Binder design against a Streptomyces carrier domain

A serine at the start of a helix marks this site, in the place where carrier domains typically hold their phosphopantetheine arm. The target is a carrier domain-containing protein from Streptomyces, possibly just one domain of it, and the binder is a 74-residue helical minibinder. Every structure and binding call here is predicted, not measured.

Target sequence: MSDASPTEKDSLTLVADIWCEVLELPEVGEDDNFFDLGGQSLLLQSVQAAIARRTGRHVELIDLFDHPTVRALARHLDSGSTPRPAARRRSTAGRLGGRRAALGGGTGE

Starting binder: SYMDRLKAFARMLLADTKEAIRAGAPKETYEVALNNVEWIMGRLAYYAEDREVRRLLRELRYYRRKLKRLIANQ

Here is the predicted structure of the unmutated complex.
Amino acid sequence: MSDASPTEKDSLTLVADIWCEVLELPEVGEDDNFFDLGGQSLLLQSVQAAIARRTGRHVELIDLFDHPTVRALARHLDSGSTPRPAARRRSTAGRLGGRRAALGGGTGE
Amino acid sequence: SYMDRLKAFARMLLADTKEAIRAGAPKETYEVALNNVEWIMGRLAYYAEDREVRRLLRELRYYRRKLKRLIANQ
């Protein structure tokens, strides 16, 4: 839907791209079921790793299993992506915000 | 419930693991299966009073050992 928020479009694109890579398909529909497309439970670890690599976010395997369409997983990411659970995380994130760029950044030292 | 979702995942994982072994999957597939087996065992352990969880944990332990053997023999 062209009216989707920027965050929703980003998550839909992210999930679709990851599934195409993992399932070795040229494209996937937003309501296609991962397991109907030839996915197996053993490939969910690859999806989890790809999400972590591209976004730094950890998604539990059980949540991947329970959200087996691109749309469902994208919505799950968006609901759990409220990156500012209150003051605790804001404080920690501020101090650590540059850490990944300094420690884990590819070309940017 | 969360326990019921874990059980459903464990059942699918066991089915897929058995099929991978039957089909002679490559070592990398066994390594992924082992990681998944260890992960779900850690979660199910919290629910060990449930009879089906105990049954699933027994089967998961069997496949954990079998996968370790298969990986080591590669």

The serine is target S41, flanked by Q40 and L42, with Q45 a turn along. Target L61, I62 and F65 form a hydrophobic patch between the acidic E60 and D66. The binder meets this surface with helices 1 and 2. Each design swaps binder residues in the current lead, initially the starting binder.

1. In which direction does D16S push predicted binding? Sharply downward. D16, on helix 1, lies against target Q40 and L42 and hydrogen-bonds to S41, including its backbone. With serine, no reliable pose emerges. Serine is shorter and uncharged, so it probably cannot replace a carboxylate accepting hydrogen bonds at the positive end of a helix.

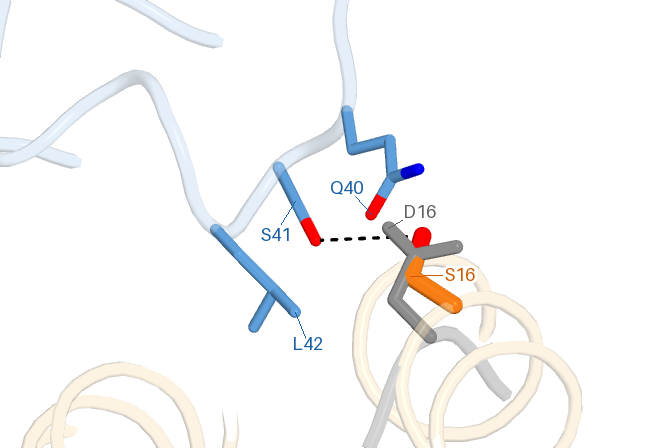
D16S beside target Q40, S41 and L42, with the old side chain gray, the new one orange and target residues blue. These views use one predicted model apiece and draw its polar contacts as dashes; the text goes by what most predictions agree on, which may be fewer bonds.

2. Would one expect A8V with F9M to bind less well than the current lead? Yes, weaker binding is expected. On helix 1, V8 loses alanine's contact with target F65, while M9 still meets L61, I62 and F65. The pose shifts, bringing binder L13 against target S41 and binder N36 against target L42. Flexible methionine may fill the patch less well than a ring, though either swap could be responsible.

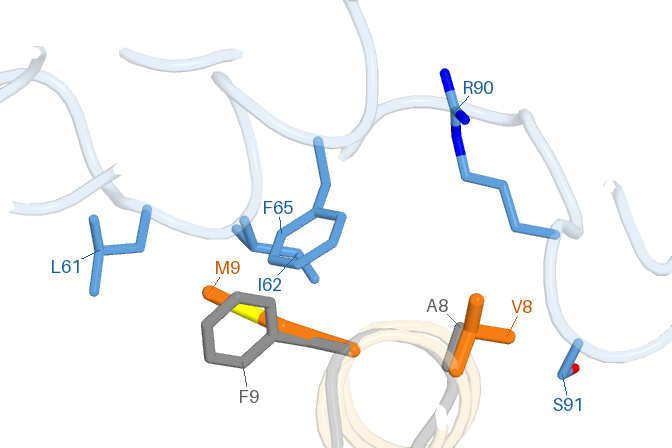
F9M and A8V near target L61, I62 and F65.

3. Does predicted binding get worse or better with L6Q and A8L? Worse, most likely. Both helix 1 positions keep their target partners, I62 for Q6 and F65 for L8, so the contacts do not explain the drop. A polar amide may suit I62 poorly, or leucine may crowd F65.

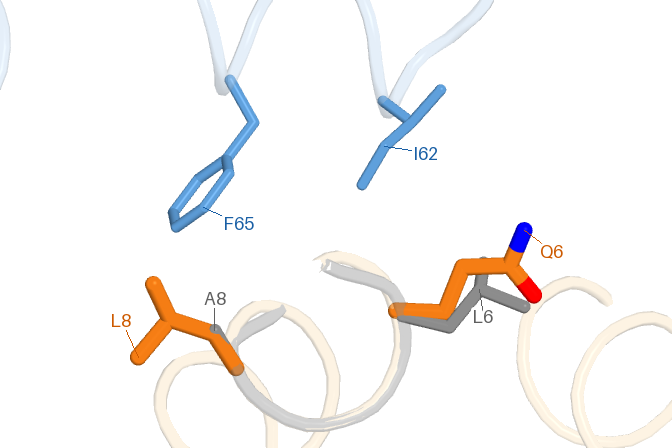
A8L and L6Q beside target I62 and F65.

4. How does D16N affect the modelled bound state? It is greatly destabilised. Asparagine nearly matches aspartate in shape, yet the model cannot place the binder with confidence. The amide removes the charge and turns one acceptor into a donor, which suggests that shape alone is not enough at target S41.

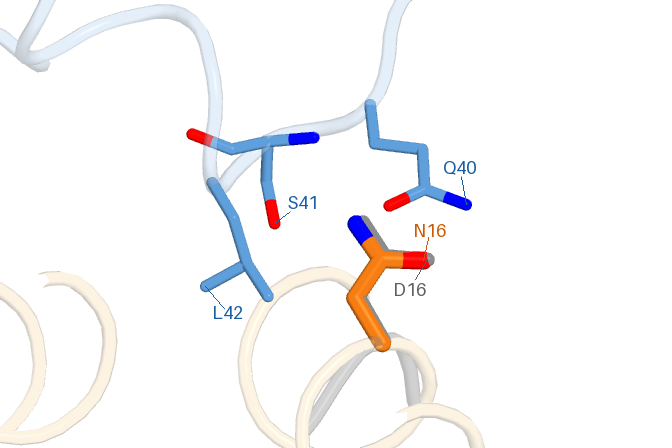
D16N beside target Q40, S41 and L42.

5. Would L6A with Y46P bind more weakly than the current lead, or more strongly? More strongly, the model predicts. L6 rests against target I62, which A6 only grazes. Position 46, in a loop, has no lasting target contact either way. The contacts offer no clear explanation, though alanine might relieve crowding or proline might stiffen the loop. Both swaps carry forward into the current lead.

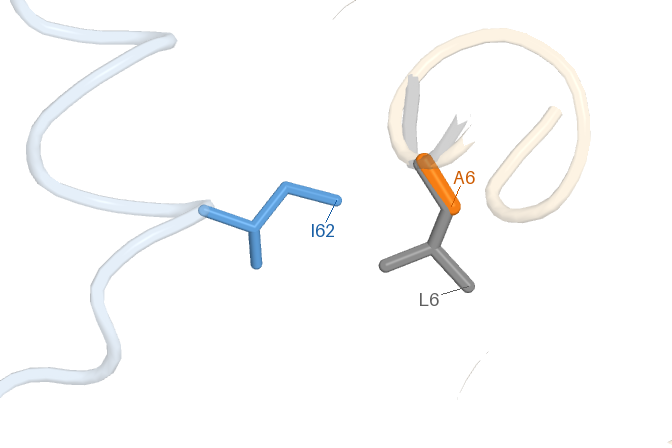
L6A beside target I62.

6. Can I order D16T with A33L without worrying about losing binding? No, predicted binding drops steeply. No dependable pose remains. Threonine removes the carboxylate facing target S41, while leucine adds bulk where A33, on helix 2, sits against target L42. The earlier swaps at 16 make threonine a suspect, but leucine may contribute.

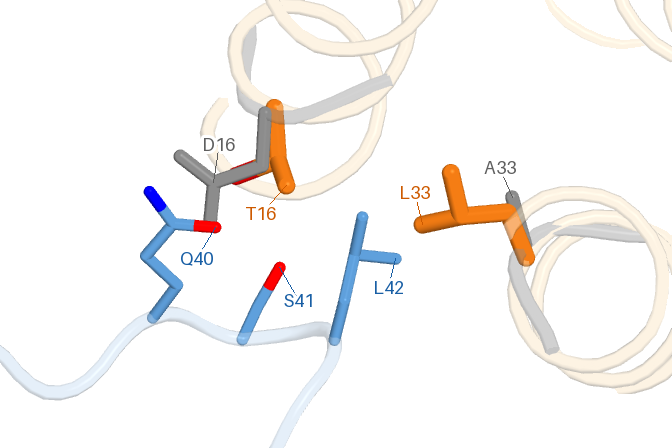
D16T and A33L beside target Q40, S41 and L42.

7. Which way do A8E and L13A push predicted binding? Far downward. E8 still lies against target F65, but puts a charge beside its ring. L13, also on helix 1, brushes target S41 and L42, whereas A13 brushes only S41. Binder F9 now reaches S41, and the backbone of binder V32 hydrogen-bonds to target Q45. Those gains may not offset a misplaced charge or a gap left by leucine.

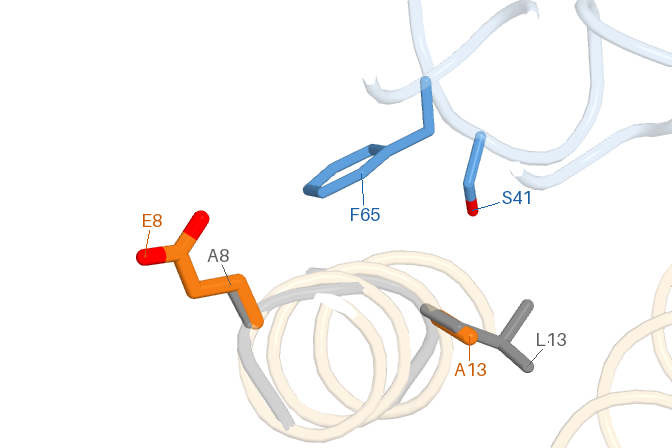
A8E and L13A beside target S41 and F65.

8. Would one anticipate weaker binding from D16T with R43M? Yes, much weaker binding is predicted. Again there is no trustworthy pose. R43, on helix 2, forms a salt bridge with target E60 in the starting binder but has no consistent contact in the current lead. Threonine in place of the aspartate at target S41 is therefore the likelier cause.

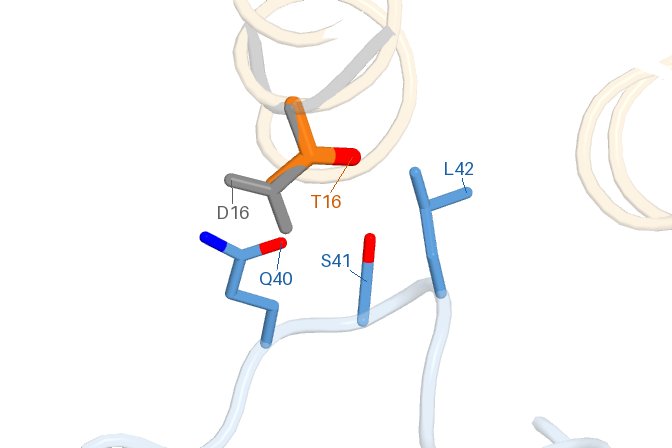
D16T beside target Q40, S41 and L42.

9. Is binding worse or better with V32H and N35Q? Much worse, by prediction. On helix 2, V32 nestles against target L42 and Q45, while H32 only skims them and S46. Q35 makes fuller contact with Q45 than asparagine does. A polar ring probably fits this spot less well than compact valine, although the swaps are not tested separately.

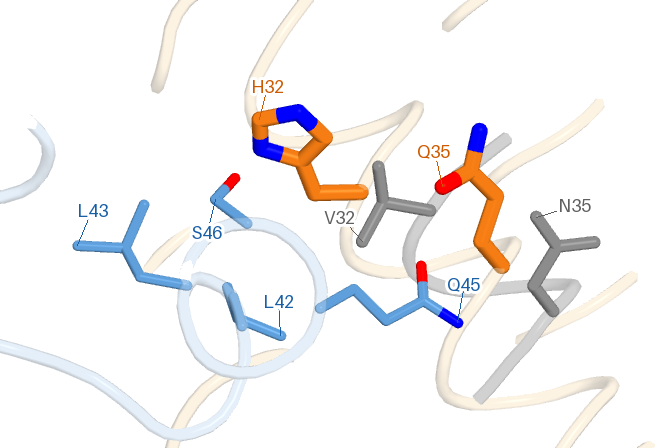
V32H and N35Q near target L42, Q45 and S46.

10. What impact do Y2R and A48T have on the modelled bound state? It is heavily destabilised. Y2, at the start of helix 1, covers target I62, but R2 finds no stable partner, and binder F9 loses target L61. Loop position 48 stays clear of the interface. Losing the aromatic cover plausibly loosens the hold on the hydrophobic patch.

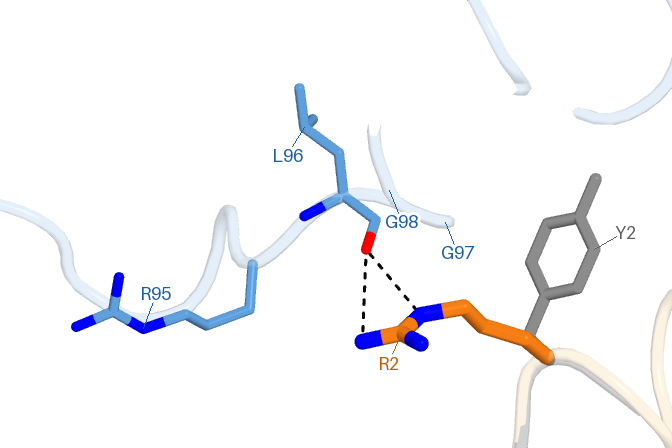
Y2R with target R95, L96, G97 and G98.

11. Would F9Y with A20P bind more weakly or more strongly than the current lead? More weakly, the model predicts. Y9 keeps phenylalanine's contacts with target L61 and F65, while P20 loses alanine's light touch on target L42. The added hydroxyl may be unwelcome in the patch, or proline may distort helix 1.

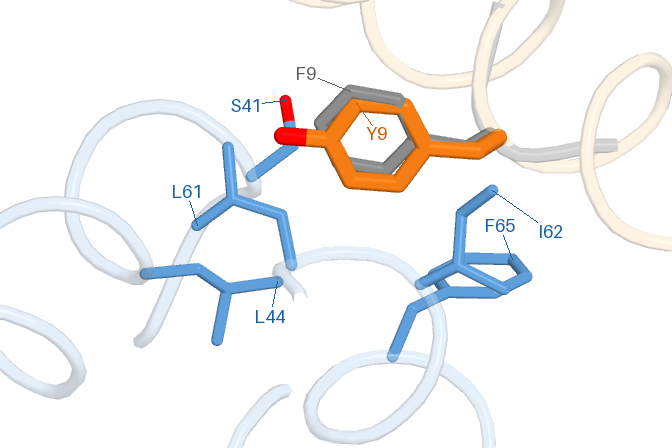
F9Y among target S41, L44, L61, I62 and F65.

12. Can I order M12H with W39Y without risking binding? Yes, predicted binding improves. On helix 1, M12 touches target F35, S41 and F65, while H12 keeps only F65. On helix 2, Y39 retains tryptophan's contacts with target L61 and I62 and adds hydrogen bonds to E60 and the I62 backbone. Binder R43 also regains its salt bridge with E60. Tyrosine seems well suited to this border between oily and polar surface, though histidine may share the credit. Both swaps join the current lead.

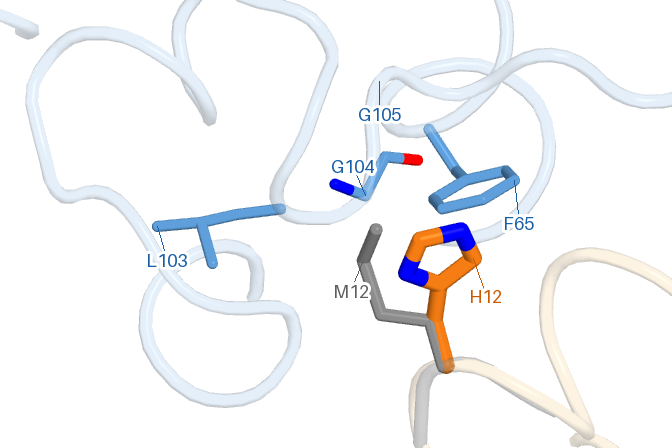
M12H with target F65, L103, G104 and G105.

13. In which direction do L13I and D16L move predicted binding? Steeply downward. The binder adopts a different pose, with I13 away from target S41 and L42, and L16 against target Q45. Leucine's side chain cannot hydrogen-bond to S41, which probably helps unseat helix 1.

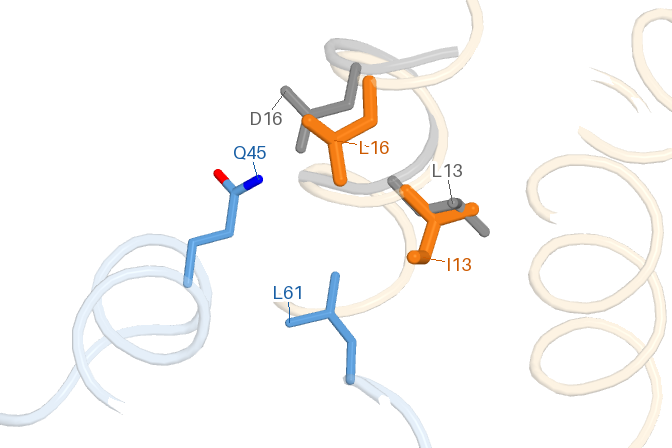
D16L and L13I with target Q45 and L61.

14. Would one expect A8S with D16E to bind less well than the current lead? Yes, weaker binding is expected. S8 has only glancing contact with target F65. E16 keeps the hydrogen bonds to target S41 and adds one to the L42 backbone. Binder Y39 gains a bond to the target L61 backbone, but binder N36 loses its bond to target Q45. The longer acid may displace the helices, or serine may suit F65 poorly.

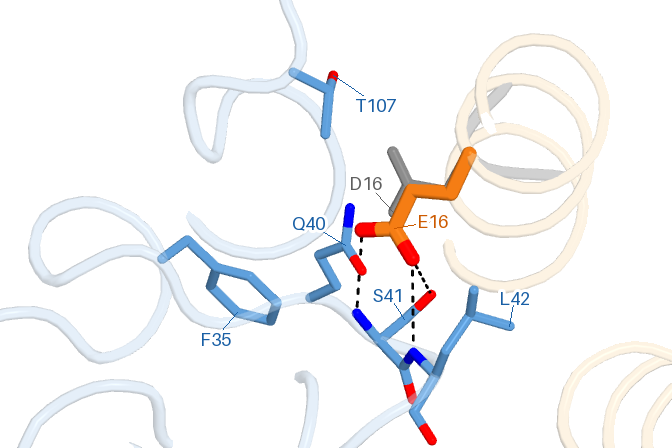
D16E near target F35, Q40, S41 and L42.

15. Do T29I and A33I make predicted binding worse or better? Far worse. Both helix 2 isoleucines press on target L42, which T29 only brushes and A33 already contacts. Meanwhile binder D16 loses contact with L42, and binder N36 loses its hydrogen bond to target Q45. The extra bulk seems to wedge neighbouring contacts apart.

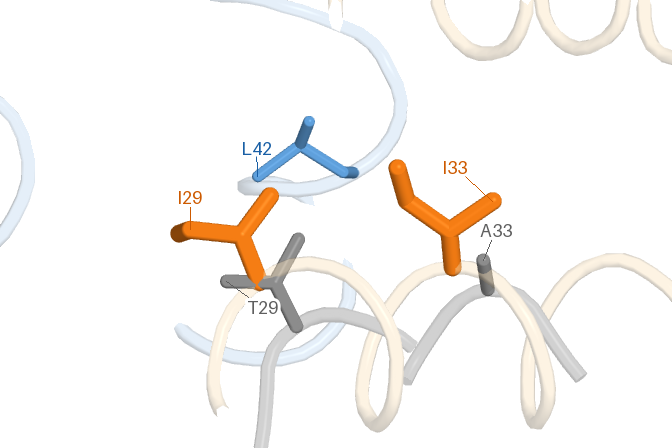
T29I and A33I beside target L42.

16. How would you characterise the modelled bound state after R5L and D16F? It is destabilised. On helix 1, L5 keeps target I62 and D66 and adds F65, but loses arginine's salt bridge with D66. F16 rests on target Q40 and L42 without bonding to S41. In the shifted pose, binder H12 hydrogen-bonds to S41 and binder N36 meets L42. These contacts may partly compensate, so a pose can survive without an acid at 16.

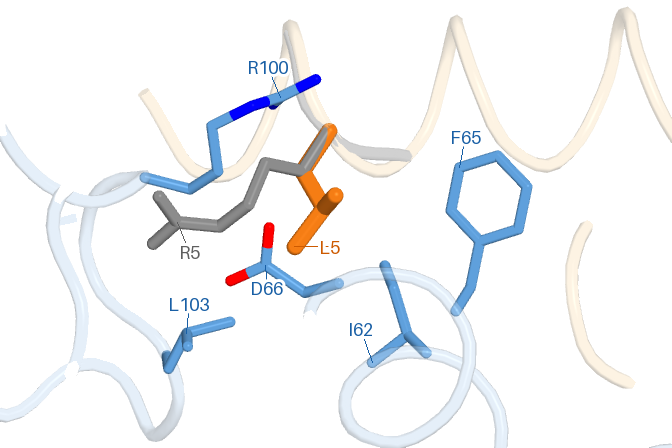
R5L near target I62, F65 and D66.

17. Would T17V bind more weakly than the current lead, or more strongly? More strongly, the model predicts. T17, on helix 1, just reaches target L42, while V17 has no regular target contact. The pose shifts, parting binder A8 from target F65 and binder D16 from target Q40 and L42, though the S41 hydrogen bonds remain. The contacts do not explain the gain; replacing a hydroxyl with a methyl may improve the binder's own packing. V17 carries forward.

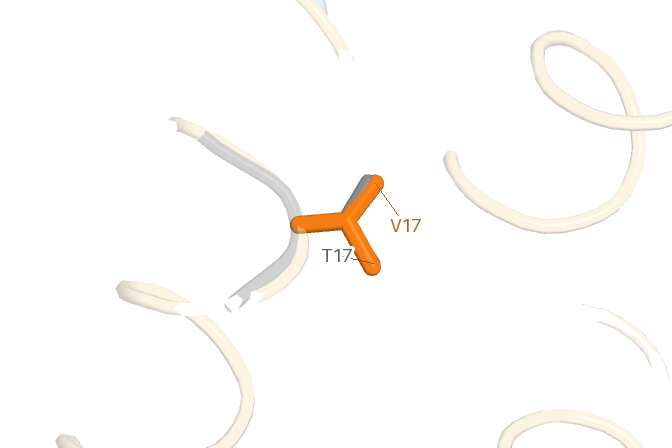
T17V, with no target residue close enough to draw.

18. Can I order A15N with N36Q without worrying about losing binding? Yes, predicted binding holds about steady. Position 15, on helix 1, stays off the target. As the pose shifts, Q36 on helix 2 trades asparagine's hydrogen bond to target Q45 for bonds to the S41 and L42 backbones, and lies against L42 and L61. The exchange appears even, and the current lead stays.

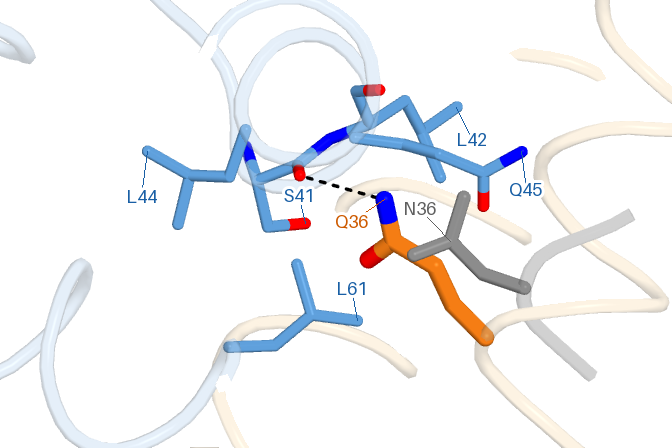
N36Q among target S41, L42, Q45 and L61.

19. Which way do D16E and A33M push predicted binding? Far downward. E16 still hydrogen-bonds to target S41 and adds packing against it and Q40, but M33 only grazes target L42, where alanine sits snugly. The pose shifts: binder N36 bonds to the S41 backbone, and binder N35 loses its bond to target Q45. Two longer side chains probably overfill this corner.

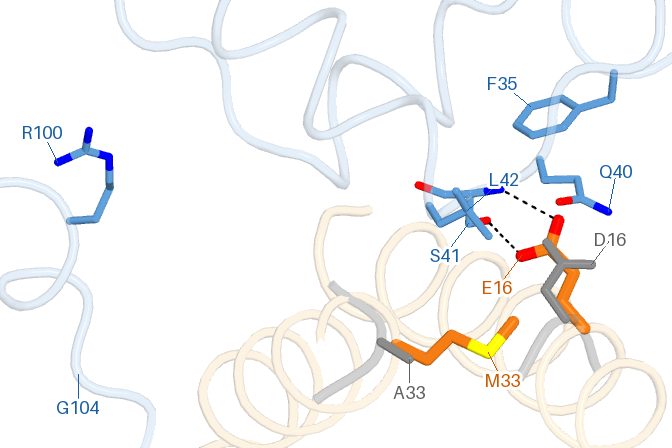
D16E and A33M near target Q40, S41 and L42.

The best design overall is design 17, carrying L6A, M12H, T17V, W39Y and Y46P. It is predicted to bind far better than the starting binder, with a confidently modelled interface.

Final binder: SYMDRAKAFARHLLADVKEAIRAGAPKETYEVALNNVEYIMGRLAPYAEDREVRRLLRELRYYRRKLKRLIANQ

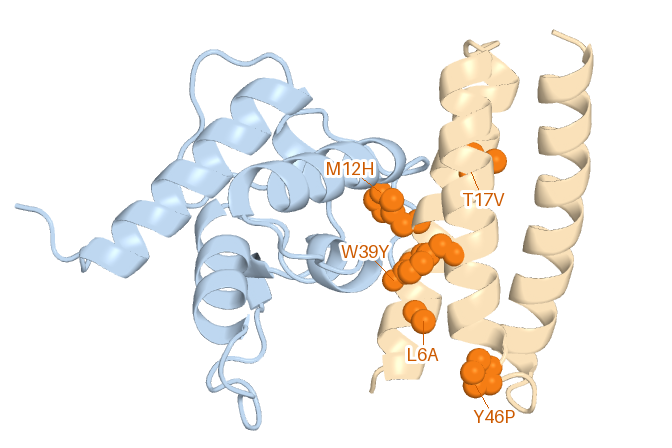
The final complex, with the target pale blue, the binder pale orange and side chains that differ from the start as orange spheres.

The predictions favour aspartate at binder position 16, hydrogen-bonded to target S41; every design replacing it fares worse, even with glutamate. They favour aromatic binder residues over the target's L61, I62 and F65 patch: Y2, F9 and Y39, with H12 against target F35 and F65. At the patch's acidic edges, binder R5 pairs with target D66, while binder Y2, Y39 and R43 engage target E60. Beside target L42, they favour compact V32 and A33, with the binder's amides at 35 and 36 bonding to target Q45 or, for Q36, to nearby backbone.

Although most of the evidence comes from paired swaps, the predictions argue against added bulk around target L42, replacing the binder's small A8 beside target F65, and giving up the binder's aromatic ring at position 2 or 9.